Side-chain replacements in a minibinder against an alphaproteobacterial DUF1476 domain-containing protein

The starting design is an 81-residue helical minibinder that lies against the DUF1476 domain-containing protein mainly through its second and fourth helices. All structures and binding effects described here come from computation, not experiment.

Target sequence: MTTFDKREEGFERKFALDEEQKFKAEARRSKLLGLWVADKLGLSGDAAAAYAKEVVVADLEEAGDADVVRKVTKDLADKGITLPETELRAKMTELYAQAVQEVKAGI

Starting binder sequence: QQASARRERIERAAERIRRRALLEFLSDSGGGSSEELKERLSRAIASVVRRFAENEERFLSNPSNRQSLLSALRFVRDLLQ

The predicted pose of the binder on its target:
């Protein structure tokens, strides 16, 4: 292994670990968001858990968060609840920070 | 020409990881999953693997990085339990 190859390998491993942590945090953030939205929708127990899973799957189906934002906004609107996108994204940022800490802690 | 070859390599690596992840999901879930859920999970996994591959072309050639991606997908499987 040359010095150039070793530097490149080390960079690739760091990038992979960063992406793994980011992916886990984004998925967990979507679960946390789903539970928060489920409460606003009047869902509890198994229904709230099922809703949160749907939000996680929506997050995974397309790159970025556009599918999640559309789903949550529509589901709330169907129940007569208006959540401005700016407030939703602020909550998502808050929950992402929480998700990062939970992923780091192994929970 | 280089973009086409890169896309082909990404597609092949993504397919191998997608198949392995789906086999692990099916093994843990048993016979409880519907065909609709399996199709949604397959699309979701493909999207995730493509996202990883498109960020670092050489990523998927490294066995350690492939294990990291599978670990991330198992994390999602656990979230969906």
């Amino acid at each position: 292994m040359t010095t150039f190859d070793k530097r490149e390998e080390g960079f690739e491993r760091k990038f992979a670990l960063d992406e793994e942590q980011k992916f886990k945090a984004e998925a967990r953030r979507s679960k946390l968001l789903g539970l928060w939205v489920a409460d606003k929708l009047g869902l509890s127990g198994d229904a709230a858990a099922a809703y949160a899973k749907e939000v996680v799957v929506a997050d995974l189906e397309e790159a970025g968060d556009a599918d999640v934002v559309r789903k949550v906004t529509k589901d709330l609107a169907d129940k007569g609840i208006t959540l401005p996108e700016t407030e939703l994204r602020a909550k998502m940022t808050e929950l992402y920070a929480q998700a990062v800490q939970e992923v780091k802690a192994g929970i | 020409q280089q973009a086409s070859a890169r896309r082909e390599r990404i597609e092949r690596a993504a397919e191998r990881i997608r198949r392995r992840a789906l086999l692990e999901f099916l093994s843990d879930s048993g016979g409880g999953s519907s065909e609709e859920l399996k199709e949604r999970l397959s699309r979701a996994i493909a999207s995730v693997v493509r996202r990883f591959a498109e960020n670092e072309e050489r990523f998927l050639s490294n066995p350690s990085n492939r294990q990291s991606l599978l670990s991330a997908l198992r994390f999602v499987r656990d979230l969906l339990q």

Binder Val48 and Val76 cover target Phe23 and Leu60, while binder Phe75, Leu79 and Leu80 extend the nonpolar contact along the fourth helix. At the edge, binder Arg40 and Arg43 form salt bridges with acidic target residues. Each mutant is compared with the baseline, the best design up to that point.

The first mutant changes Phe75 to Val, and its predicted affinity decreases. The phenylalanine ring rests against target Lys24, Arg28 and Val103. The mutant cannot be placed reliably, perhaps because valine is too short to reach the nonpolar stems of the lysine and arginine.

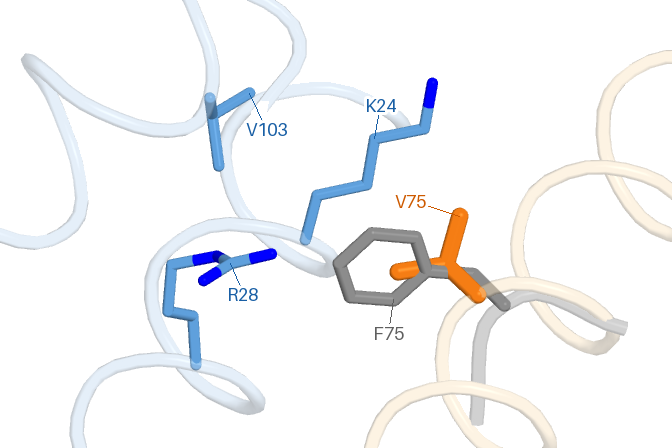
Binder Phe75 to Val beside target Lys24, Arg28 and Val103, with the old side chain gray, the new one orange and target residues blue. Only one of the repeated predictions is pictured each time, with dashes for its possible hydrogen bonds; the description keeps to bonds found in a majority of the models.

A mutant combining Glu56 to Pro, Ser71 to Asn and Leu79 to Ala is expected to bind less tightly than the baseline. The original residues respectively touch target Phe15, hydrogen-bond to target Glu20 and Lys24, and lie against target Ala27. No dependable complex emerges, and the loss cannot be assigned to one replacement.

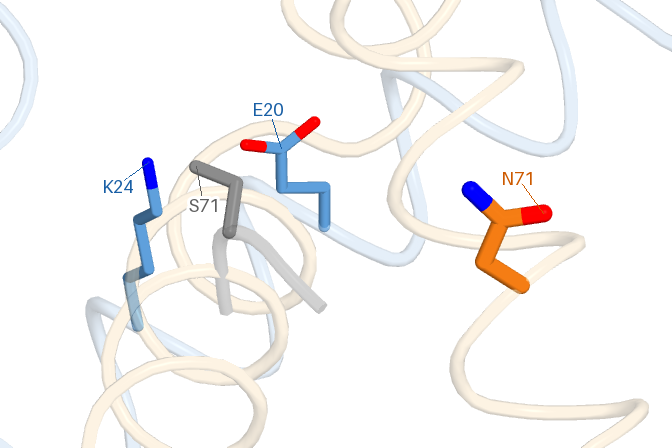
Binder Ser71 to Asn near target Glu20 and Lys24, with the mutant laid onto the baseline pose.

Leu80 to Asp appears in the model to impair binding. The leucine sits against target Lys53, Val56 and Val57, and its backbone hydrogen-bonds to that lysine. The mutant's position is uncertain, but a carboxylate would probably be costly to bury beside valines.

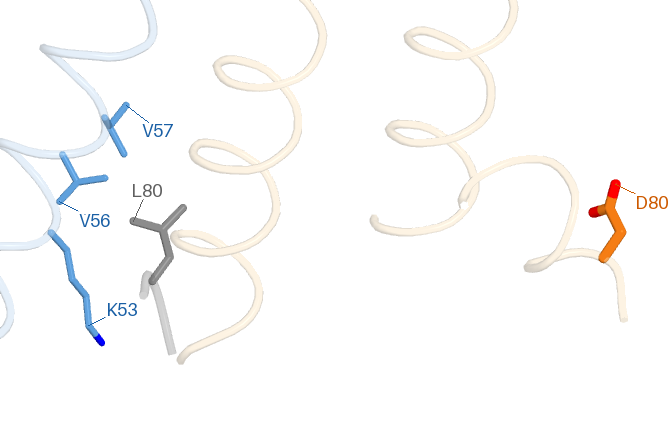
Binder Leu80 to Asp near target Lys53, Val56 and Val57, with the mutant laid onto the baseline pose.

When Ser68 to Arg is modeled, the complex is about as stable as before. A hydrogen bond to target Glu20 becomes a salt bridge, and the longer side chain reaches target Ala16 and Leu17. Binder Leu80 and Gln81 lose contacts, possibly offsetting these gains. The baseline is unchanged.

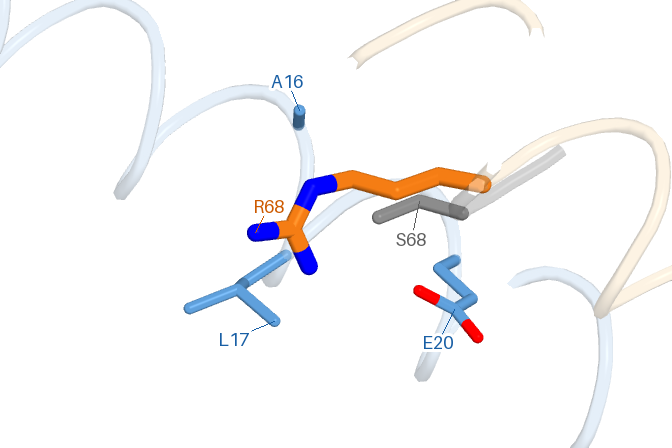
Binder Ser68 to Arg with target Ala16, Leu17 and Glu20.

With Ser47 to Gly, Arg51 to Gln and Ala72 to Lys, predicted affinity increases. Lys72 keeps the alanine's contact with target Phe23, adds one with target Glu20 and forms a salt bridge with target Glu19. The other replacements give up a hydrogen bond to the target Leu60 backbone and a salt bridge with target Glu26. The binder shifts, releasing target Phe15 and Ala16. Lysine plausibly suits this acidic border of a nonpolar patch, although its contribution is not isolated. All three replacements enter the baseline.

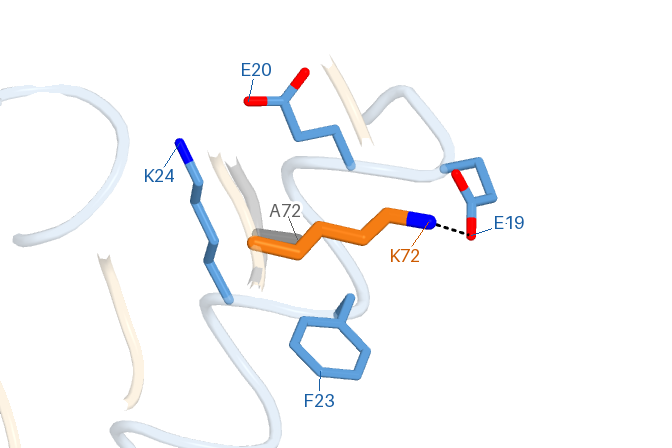
Binder Ala72 to Lys with target Glu19, Glu20, Phe23 and Lys24.

The mutant carrying Lys38 to Glu, Phe59 to Thr and Ser71 to Asn should, by prediction, bind more tightly than the baseline. Positions 38 and 59 make no lasting target contact before or after. Asn71 retains the hydrogen bond to target Glu20 and packs against it, but loses the bond to target Lys24. The binder shifts again, bringing its Arg43 onto target Glu54 and Val57, which may explain some of the gain. This mutant becomes the baseline, so Asn71, present in an earlier weakened mutant, is acceptable in this setting.

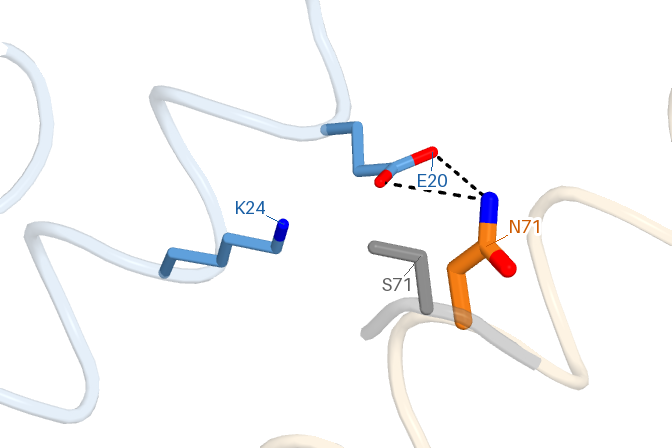
Binder Ser71 to Asn with target Glu20 and Lys24.

Modeled together, Arg40 to Leu, Val48 to Ile and Arg58 to Ala appear to impair binding. Leu40 still lies against target Lys53, Glu54 and Val57 but cannot form the salt bridge with Glu54, and Ala58 loses one with target Glu19. Ile48 keeps the valine's partners, target Phe23 and Leu60. Lost charge pairing is a possible cause.

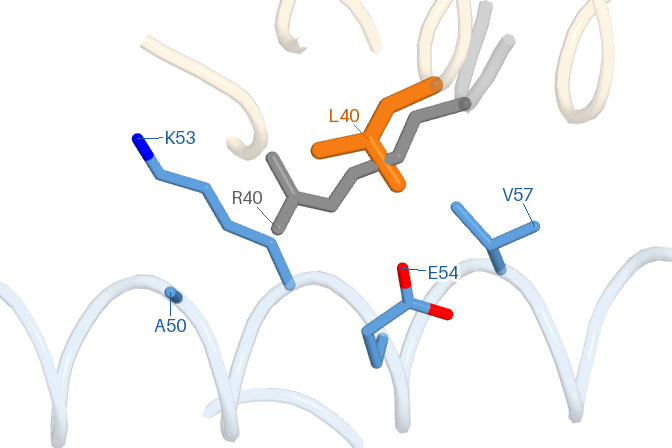
Binder Arg40 to Leu with target Ala50, Lys53, Glu54 and Val57.

When Arg40 to Leu and Val48 to Ile are modeled with Leu79 to Ala, the complex is greatly destabilized. No reliable arrangement is found. The drop exceeds that of the preceding mutant, suggesting that the packing of Leu79 against target Ala27 and Lys31 matters.

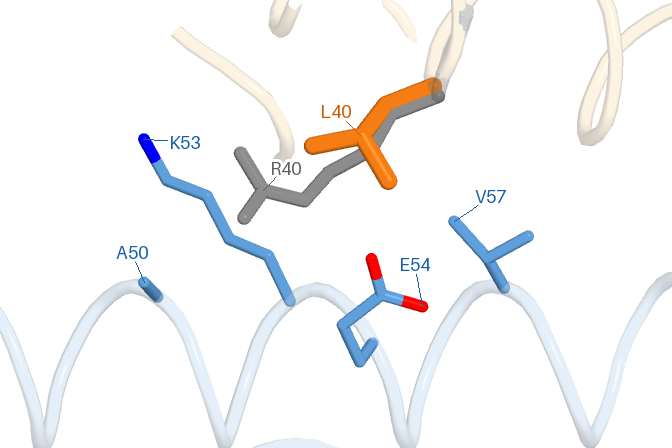
Binder Arg40 to Leu near target Ala50, Lys53, Glu54 and Val57.

With Leu79 to Arg alone, computed affinity falls sharply. The mutant has no well-defined position on the target. Arginine would bring positive charge close to target Arg28 and Lys31, and the site seems to need a nonpolar side chain with more reach than alanine.

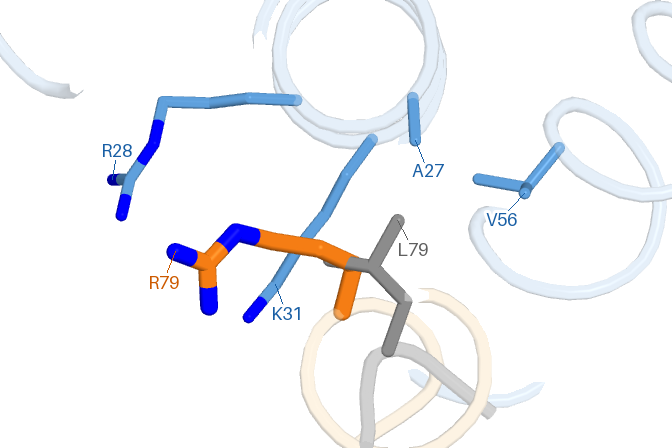
Binder Leu79 to Arg near target Ala27, Arg28, Lys31 and Val56.

The Arg58 to Glu mutant is expected to bind about as well as the baseline. The salt bridge with target Glu19 disappears and nothing replaces it. That pairing therefore seems dispensable, which points to position 40 or 48 for the earlier loss involving Ala58. The baseline keeps Arg58.

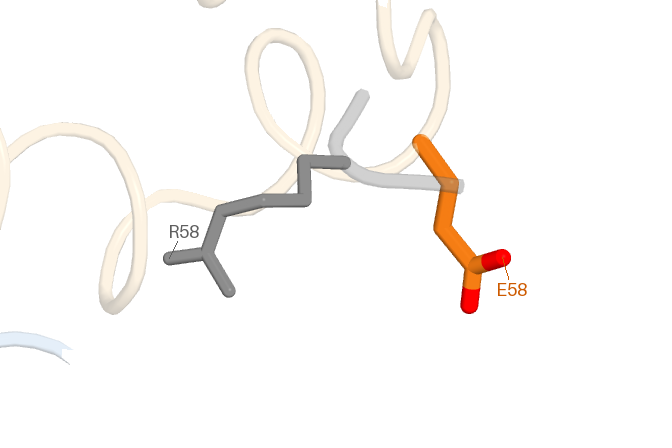
Binder Arg58 to Glu, with the baseline binder laid onto the new pose and no target residue close enough to draw.

In the model, Arg50 to Met, Phe75 to Val and Leu79 to Arg together severely impair binding. The mutant cannot be positioned with confidence. Methionine lacks the group that hydrogen-bonds to the target Glu61 backbone, but its effect is obscured because each of the other replacements is unfavorable alone.

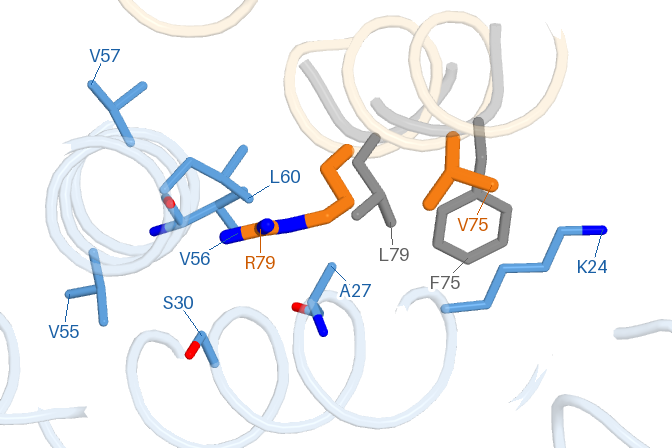
Binder Leu79 to Arg and Phe75 to Val near target Lys24, Ala27, Val56 and Leu60, with the mutant laid onto the baseline pose.

When Lys72 to Val is modeled, stability is essentially unaffected. Valine loses the salt bridge with target Glu19 but still touches target Glu20 and Phe23. Binder Gln51 and Phe52 gain contact with that ring as binder Val76 loses it. Packing may thus substitute for charge here. Lys72 stays in the baseline.

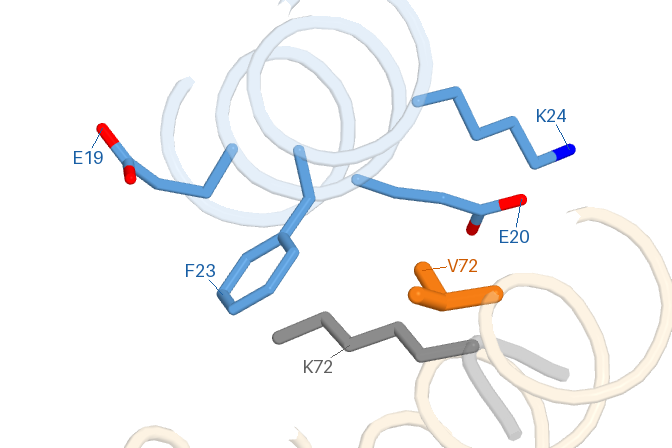
Binder Lys72 to Val with target Glu19, Glu20, Phe23 and Lys24.

With Gln51 to Glu, Asn71 to Phe and Phe75 to Thr, predicted affinity drops steeply. In the baseline, Gln51 has come to hydrogen-bond to the target Leu60 backbone and touch target Ala63, and glutamate does neither. Phe71 lies against target Glu20 and Lys24 without hydrogen bonding. Thr75 touches target Phe23 instead of Lys24 and Arg28. Any of these losses could contribute.

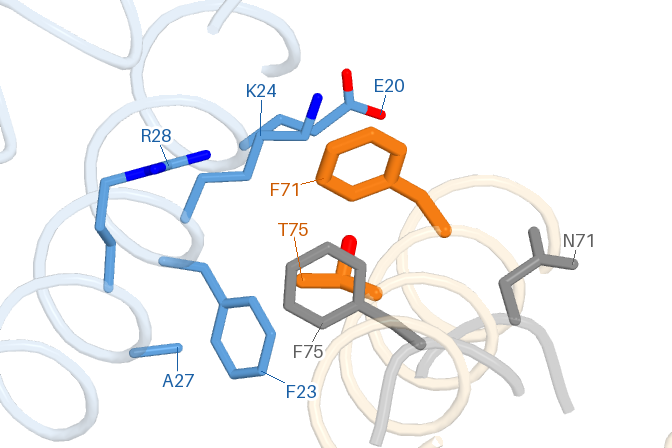
Binder Phe75 to Thr and Asn71 to Phe with target Glu20, Phe23, Lys24 and Arg28.

A mutant with Val48 to Leu, Gln51 to Tyr and Phe75 to Trp is expected to bind far less tightly than the baseline. Its placement is unresolved. Every replacement adds bulk at an existing contact, so crowding, for instance over target Phe23 and Leu60, is a reasonable but unconfirmed explanation.

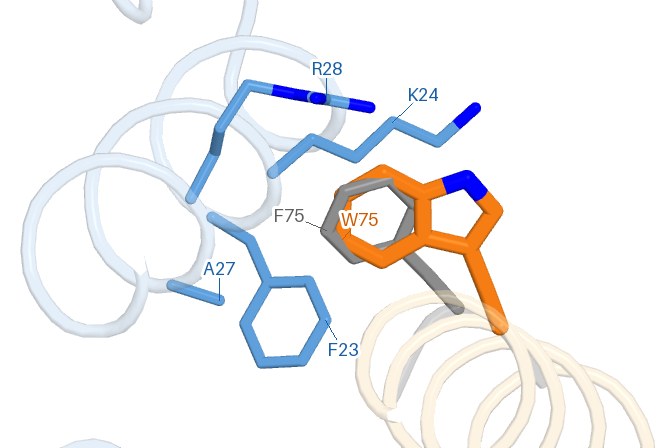
Binder Phe75 to Trp near target Phe23, Lys24, Ala27 and Arg28.

Arg43 to Lys, Phe75 to Leu and Leu79 to Ala, modeled jointly, appear to weaken binding greatly. No trustworthy complex results. Lysine keeps the charge but may not span target Glu54 and Glu61 as arginine does, while the other replacements remove nonpolar surface from the fourth helix.

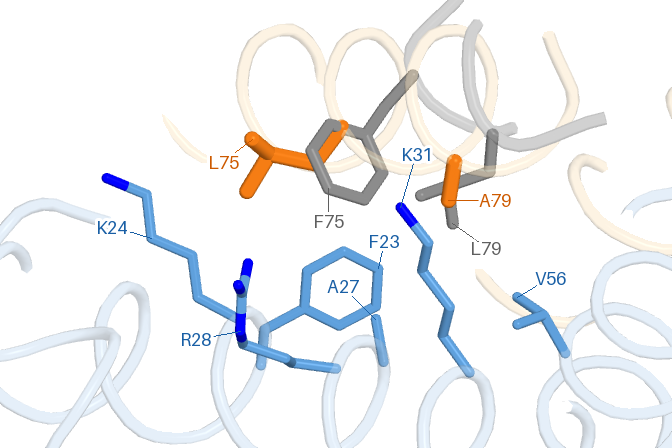
Binder Phe75 to Leu and Leu79 to Ala near target Lys24, Ala27, Arg28 and Lys31.

When Leu37 to Asp is modeled, the complex is stabilized. Neither residue makes a persistent target contact. Elsewhere, binder Leu79 gains target Val56, binder Leu80 loses target Val57, and binder Arg40 approaches the like-charged target Lys53. These changes do not clearly explain the gain. Asp37 is carried forward.

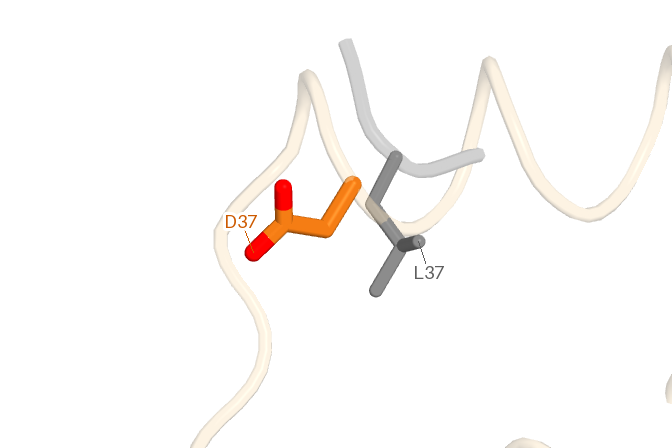
Binder Leu37 to Asp, with no target residue close enough to draw.

This last mutant is the best overall, with a confidently modeled interface and much stronger predicted binding than the starting design. It carries Asp37, Glu38, Gly47, Gln51, Thr59, Asn71 and Lys72.

Final binder sequence: QQASARRERIERAAERIRRRALLEFLSDSGGGSSEEDEERLSRAIAGVVRQFAENEERTLSNPSNRQSLLNKLRFVRDLLQ

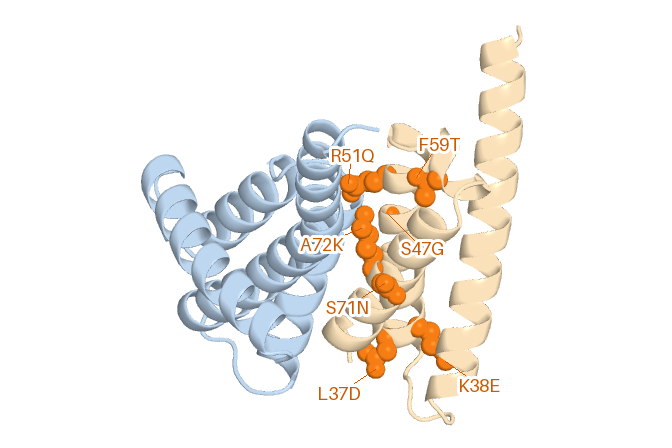
The final complex, with the target pale blue, the binder pale orange and side chains that differ from the start as orange spheres.

The predictions favor a binder whose nonpolar side chains fit the target's helices closely: Phe75 against target Lys24, Arg28 and Val103, Leu79 against target Ala27, Lys31 and Val56, and Leu80 against target Lys53 and Val56. Valines at binder positions 48 and 76 cover target Phe23 and Leu60, although neither is tested alone. Around this core, the favored design places arginines at 40 and 43 toward target Glu54 and Glu61, and hydrogen-bond donors at 51 and 71 toward the target Leu60 backbone and Glu20. Binder positions 58, 68 and 72 tolerate the alternatives tried, and aspartate is preferred to leucine at 37, outside the contact surface. The predictions argue against shrinking Phe75, placing charge at 79 or 80 and, less conclusively, trimming Leu79 or enlarging several interface residues at once.